Side-chain choices in a minibinder for a MarR family regulator

The target is a MarR family transcriptional regulator from Bacillota: MFRTFSYACTVLYRRFSHYTSGRLNQWGLSFGTLFFVIYVGKHPGCTQSELTAALHLDWGHSQRTVLKLVESGFLHREKDGRAYRLTLSEKGQQAFAASHQVFFDWDEQALANLTPDERTQLVNLLYKALGRGPRPGPL

The starting design is a minibinder of 73 residues: DEEEEVEALFAALARVYSEEEVRRLRDAFRRRGYSPEREAYVLEGLLIMSQSPGASEAERRRLLKAFRAFLSN

The site is mostly helical, formed by target residues around Gly41, Lys42 and Pro44 and by a stretch from Leu88 to Asp105. The binder meets it mainly with helices 3 and 4. All structures and changes in binding described here come from a model's predictions, not from laboratory measurements. Each variant makes one mutation in the incumbent, the best design so far, and is compared with it.

Q: Binder Val42, in helix 3, rests against target His100. What does V42I do?

A: The variant is more likely to bind, by the model, and becomes the incumbent. Ile42 touches the same histidine. It keeps valine's branched, nonpolar shape and adds a carbon, which probably fills the space beside the ring more fully.

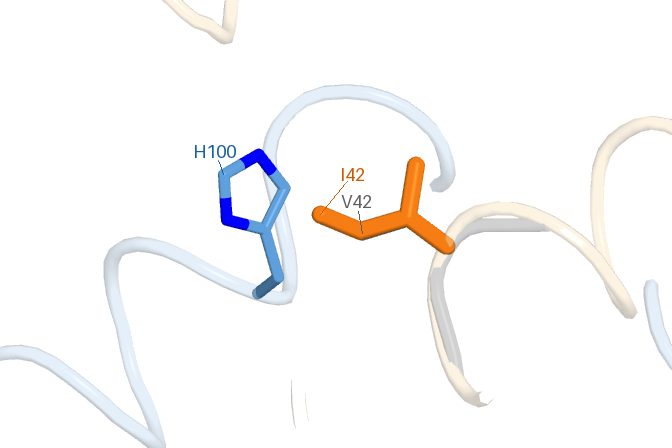
V42I beside target His100, with the old side chain in gray, the new one in orange and the target's residues in blue. The close-ups each come from a single predicted structure, whose polar contacts are dashed; the text follows the consensus of the predictions, so the two can differ.

Q: Binder Arg38, in helix 3, hydrogen-bonds to target His100, lies against Phe104 and forms a salt bridge with Asp105. How does R38V fare?

A: Binding becomes far less likely in the model, which finds no reliable placement for the binder, so Arg38 stays. Valine is short and uncharged and its side chain cannot hydrogen-bond, so it presumably replaces little of what arginine supplies.

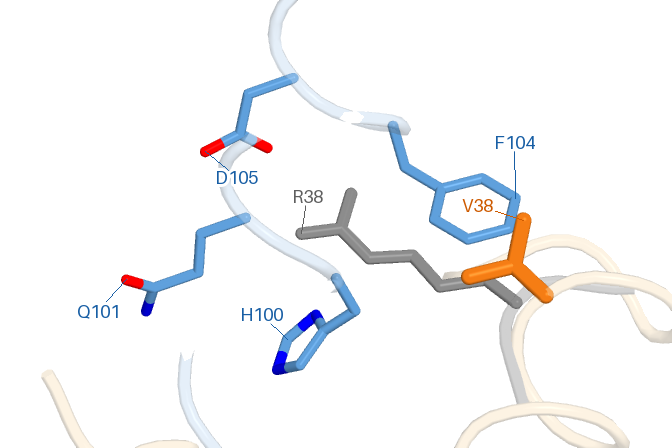
R38V overlaid on the earlier design's pose, with target His100, Phe104 and Asp105.

Q: I42T puts threonine where binder Ile42 meets target His100. What follows?

A: By the model, this variant is much less likely to bind, and it is set aside. Its bound arrangement is uncertain. Threonine is about the shape of valine but carries a hydroxyl, which suggests that polarity adds to the cost of a smaller side chain.

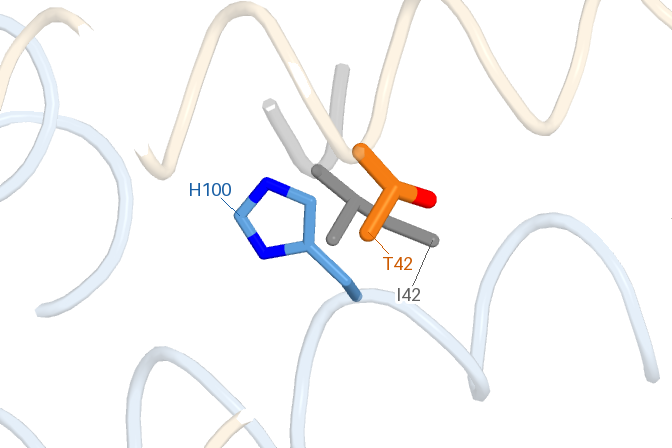
I42T next to target His100.

Q: Binder Asp1, in a loop at the start of the chain, has no steady contact with the target. What is the effect of D1S?

A: The predicted likelihood of binding is about the same, and the incumbent keeps Asp1. Ser1 has no lasting partner either, which probably explains why removing the charge matters so little.

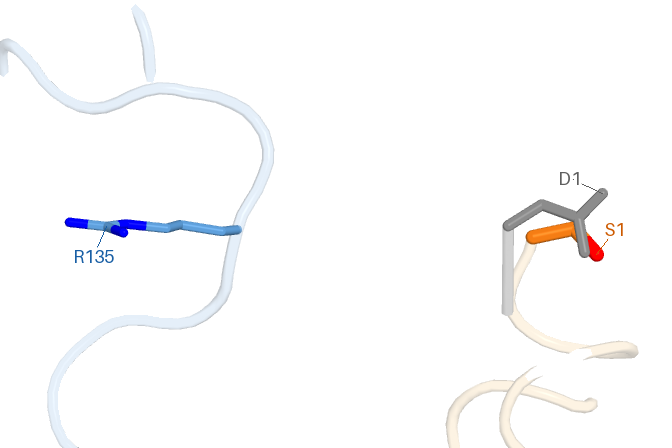
D1S, with target Arg135 drawn.

Q: I42H replaces binder Ile42, which leans on target His100, with a histidine of the binder's own. How does it compare?

A: The model rates it far less likely to bind and cannot place it with confidence. Ile42 remains. Histidine rings can stack, but a flat, polar ring seems a poor substitute for a compact hydrocarbon here.

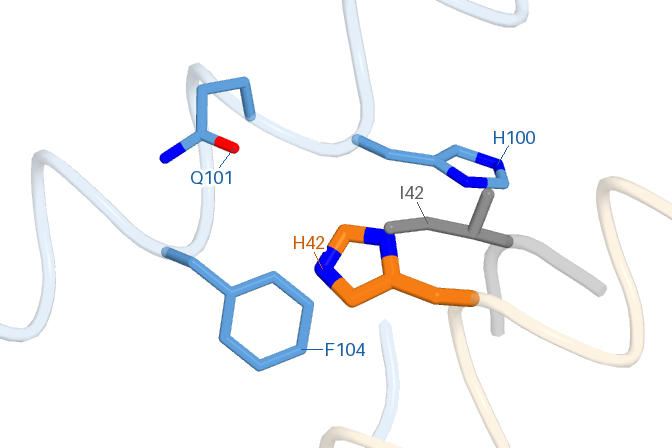
I42H with target His100, Gln101 and Phe104.

Q: What happens when I42W swaps the same binder isoleucine, beside target His100, for tryptophan?

A: The variant is much less likely to bind, by the model, and is dropped. No dependable complex emerges. Tryptophan is largely nonpolar, so its bulk is the likelier problem: the double ring may hold helix 3 away from the target.

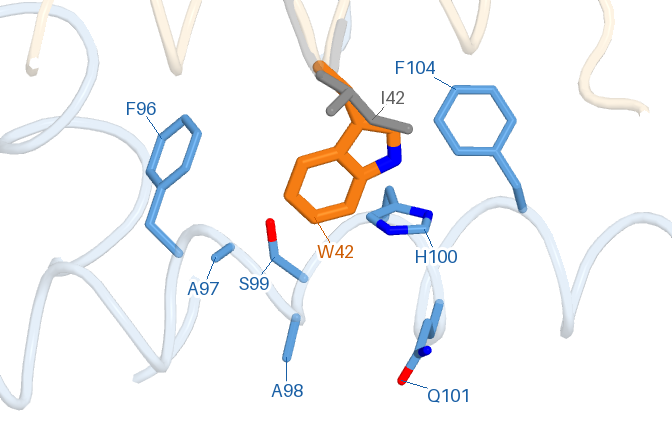
I42W superimposed on the earlier design's pose, among target residues including Phe96, His100 and Phe104.

Q: Binder Phe67, in helix 4, sits against target Phe96 and Ala97. What does F67R bring?

A: It makes binding far less likely in the model, and Phe67 is retained. The predicted placement is too uncertain to show new contacts. Arginine would bring a charge onto a nonpolar patch, probably giving up water with little in return.

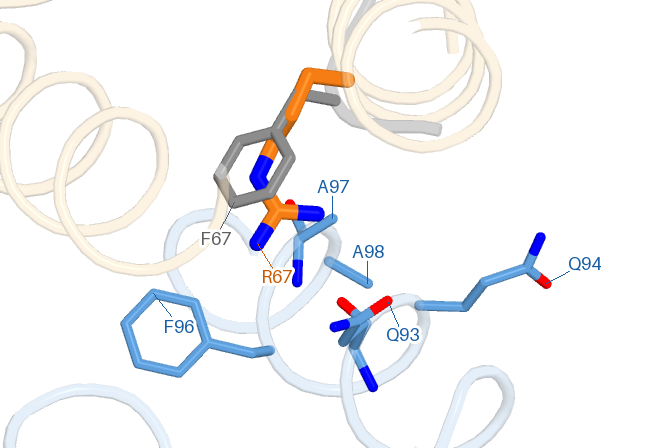
F67R overlaid on the earlier design's pose, near target Gln93, Phe96 and Ala97.

Q: Binder Phe70, in helix 4, touches target Trp27, Ala97, Ala98 and Gln101, while its backbone hydrogen-bonds to His100 and Gln101. How does F70S fare?

A: This variant is more likely to bind, by the model, and is the new incumbent, carrying Ile42 and Ser70. The serine loses touch with Trp27 but keeps the alanine contacts and the backbone hydrogen bonds. It also adds hydrogen bonds to the backbone of Ala97 and to His100. These plausibly outweigh the lost ring, since a small hydroxyl can satisfy polar groups that a phenyl ring only covers.

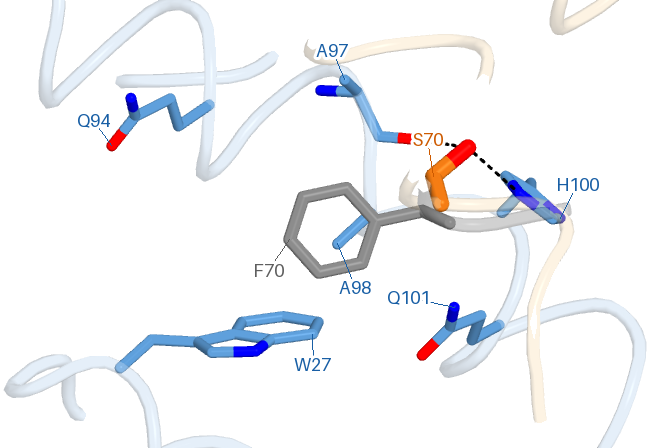
F70S with target Trp27, Ala97, Ala98, His100 and Gln101.

Q: Binder Ala66, in helix 4, lies against target Gln94. What comes of A66W?

A: The model finds the variant far less likely to bind and settles on no clear complex, so Ala66 stays. The binder and target helices may approach too closely here to admit tryptophan in place of a methyl group.

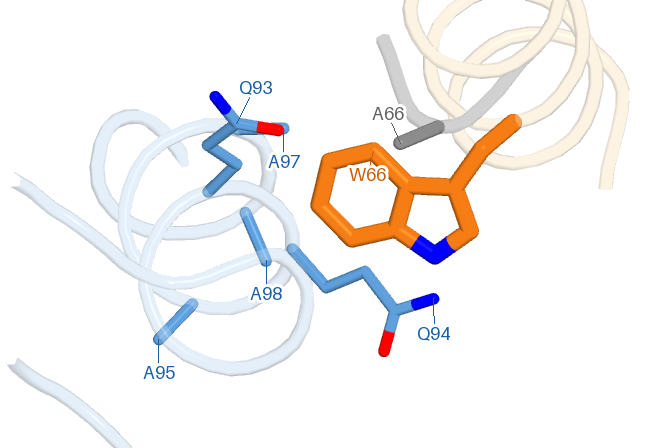
A66W laid over the earlier design's pose, with target Gln93, Gln94 and Ala97.

Q: Binder Met49, in helix 3, contacts target Gly41, Leu88, Gln93 and Phe96. What does M49I do?

A: By the model, the variant is less likely to bind, and the incumbent stands. Ile49 still touches Gln93 and Phe96 but no longer reaches Gly41 or Leu88. Isoleucine is shorter and branches near the backbone, so it probably cannot extend as a flexible methionine does.

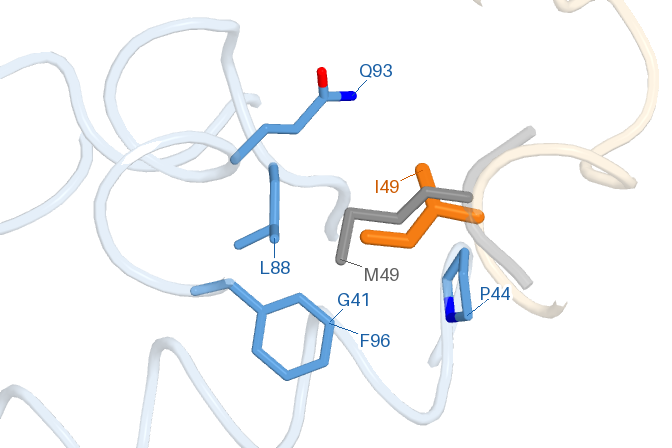
M49I with target Gly41, Leu88, Gln93 and Phe96.

Q: F67Y adds a hydroxyl to binder Phe67, the ring that meets target Phe96 and Ala97. What is the result?

A: Binding is predicted to be less likely, so phenylalanine is kept. Tyr67 touches Ala97 but loses Phe96, and binder Ser70 no longer nestles against Ala97. The ring may shift to accommodate its hydroxyl. Together with F67R, this suggests that the patch prefers a wholly nonpolar partner.

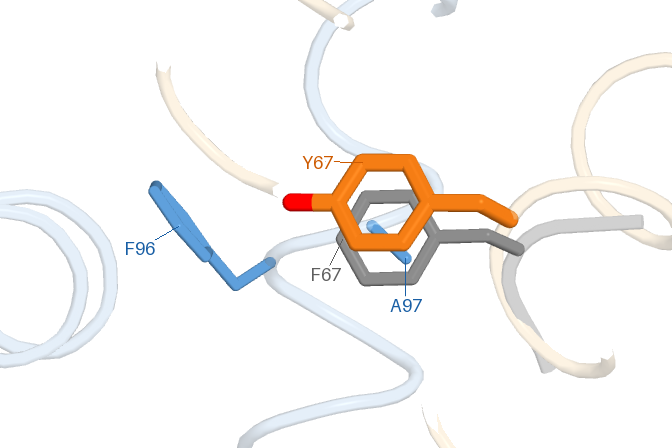
F67Y beside target Phe96 and Ala97.

Q: Binder Gly45, in helix 3, only grazes target Phe96. How does G45E compare with the incumbent?

A: It is far less likely to bind, by the model, and is not carried forward. Glu45 presses against target Lys42, Phe96 and His100, with a salt bridge to the lysine and a hydrogen bond to the histidine. However, the binder shifts. Its Tyr34 moves from target His100 to Phe104, and its Arg38 gives up bonds to His100 and Asp105, pairing with target Glu108 and nearing the like charge of Arg119. Glycine probably permits a close fit whose loss the new contacts cannot repay.

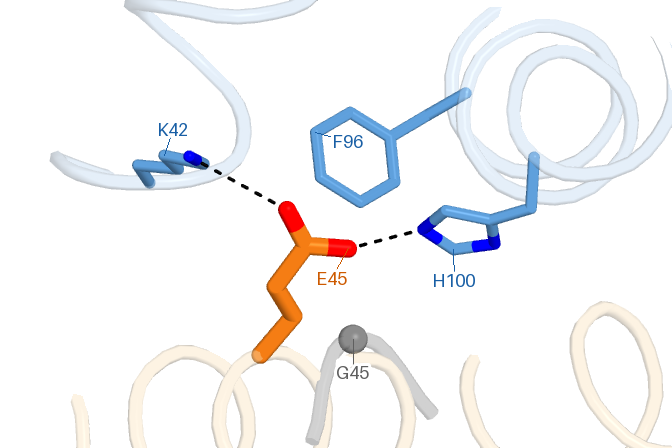
G45E with target Lys42, Phe96 and His100.

Q: Binder Ser52, in the loop after helix 3, makes only glancing contact with target Pro44. What does S52W do?

A: The modelled chance of binding falls sharply, and Ser52 remains. With no trustworthy placement, there are no contacts to explain the result. Tryptophan may crowd the target near Pro44 or distort the binder's loop.

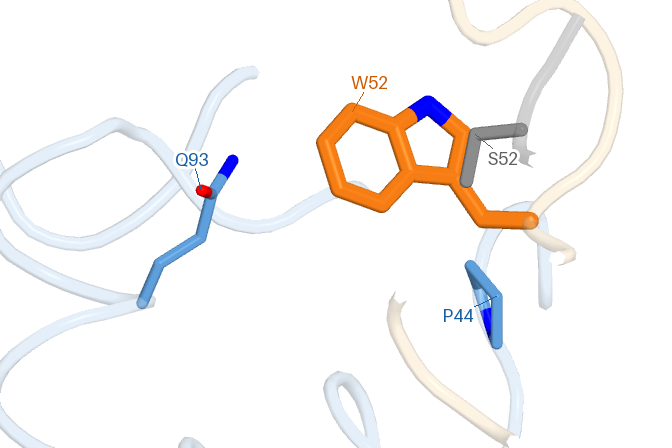
S52W near target Pro44 and Gln93.

Q: I42V returns binder Ile42, against target His100, to valine, now with Ser70 present. What happens?

A: The variant is less likely to bind, by the model, so Ile42 stays. Val42 still touches His100, but binder Arg38 loses its bonds to His100 and Asp105, and binder Met49 loses target Gly41. In exchange, binder Arg32 pairs with Asp105, and binder Tyr34 hydrogen-bonds to His100 and touches Phe104. Isoleucine's extra carbon seems to help seat the surrounding interface.

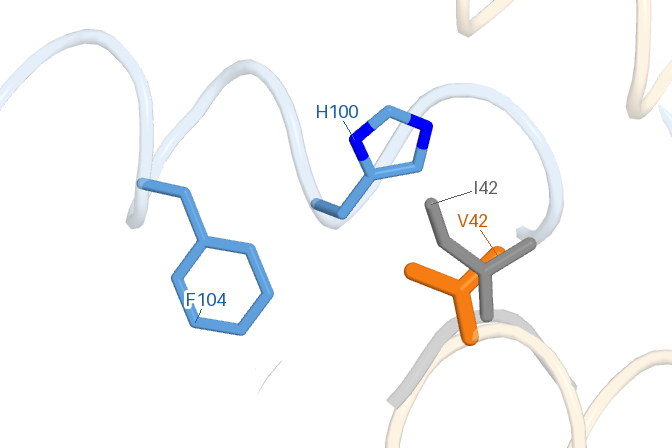
I42V with target His100 and Phe104.

Q: I42Y offers target His100 a tyrosine in place of binder Ile42. How does it fare?

A: The model judges binding much less likely and gives no convincing arrangement. The incumbent is unchanged. As with histidine and tryptophan, a broad ring probably does not fit a space suited to a compact, branched side chain.

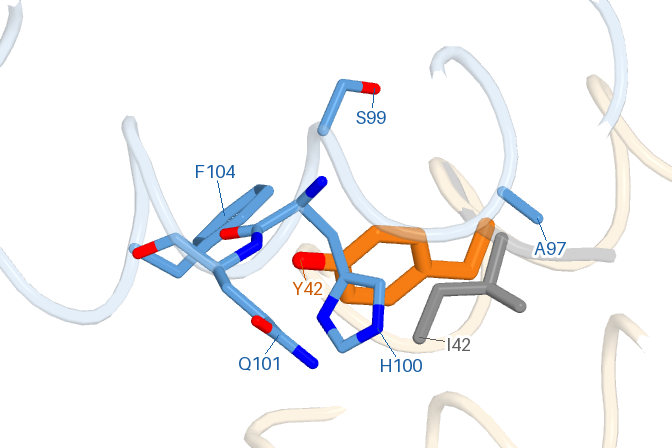
I42Y superimposed on the earlier design's pose, with target Ser99, His100 and Phe104.

Q: Binder Met49 lies among target Gly41, Leu88, Gln93 and Phe96. What is the effect of M49Q?

A: By the model, the variant is more likely to bind, and it takes over as incumbent. Gln49 keeps the Phe96 contact and hydrogen-bonds to Gln93 and the backbone of Gly41. The Leu88 contact goes, as does the packing of binder Ser70 against target Ala97. Glutamine has roughly methionine's reach, which isoleucine lacks, and its amide probably gains by satisfying polar groups at that distance.

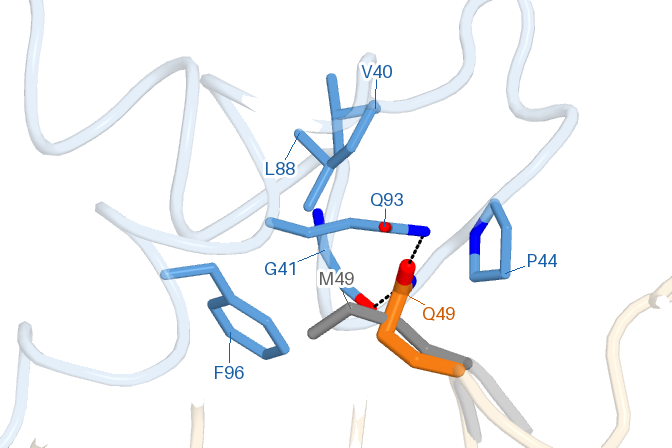
M49Q with target Gly41, Leu88, Gln93 and Phe96.

Q: Binder Glu5, in helix 1, forms a salt bridge with target Arg135. What does E5L change?

A: The variant is about as likely to bind as the incumbent, by the model, and Glu5 is kept. Leu5 has no consistent contact with the target. The salt bridge involves a loop near the end of the target chain, where mobility and exposure to water may make it worth little.

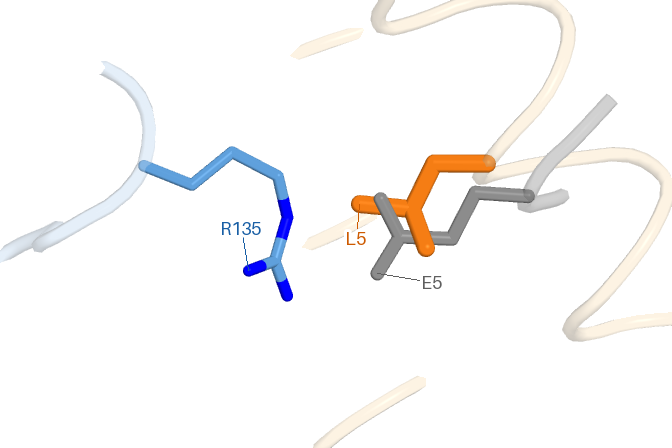
E5L with target Arg135.

The best design overall combines V42I, F70S and M49Q: DEEEEVEALFAALARVYSEEEVRRLRDAFRRRGYSPEREAYILEGLLIQSQSPGASEAERRRLLKAFRASLSN

By the model, it is far more likely to bind than the starting design, and its interface is predicted with confidence.

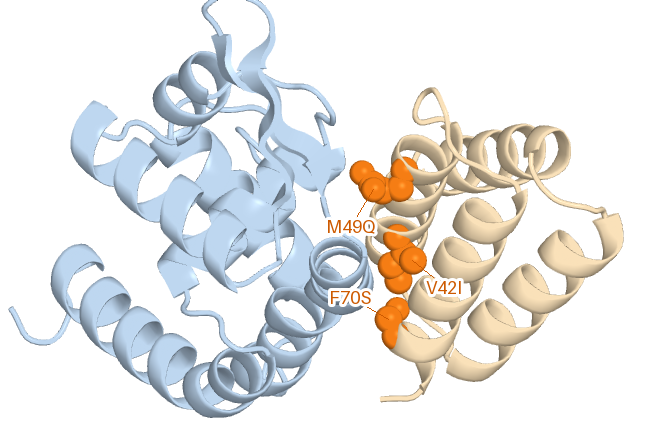
The whole final complex, with the target in pale blue, the binder in pale orange and the side chains that differ from the start as orange spheres.

The predictions favor a binder that engages target His100, Phe96 and their neighbors through helices 3 and 4. On helix 3, they favor a long, positive arginine at 38 to reach target Asp105, a compact, nonpolar isoleucine at 42 against His100, and a glutamine at 49 to hydrogen-bond with Gly41 and Gln93. On helix 4, they favor phenylalanine at 67 over target Phe96 and Ala97, and a small, hydrogen-bonding serine at 70. Binder Tyr41, Glu44, Ile48, Arg62 and Leu63 are among the other interface residues, but no variant tests them.

The predictions disfavor shortening Arg38 to valine, rings or polar groups at binder position 42, a short branched side chain at 49, and a charge or hydroxyl at 67. They also favor leaving the binder's small residues small: glutamate at 45 and tryptophan at 52 or 66 each make predicted binding far less likely.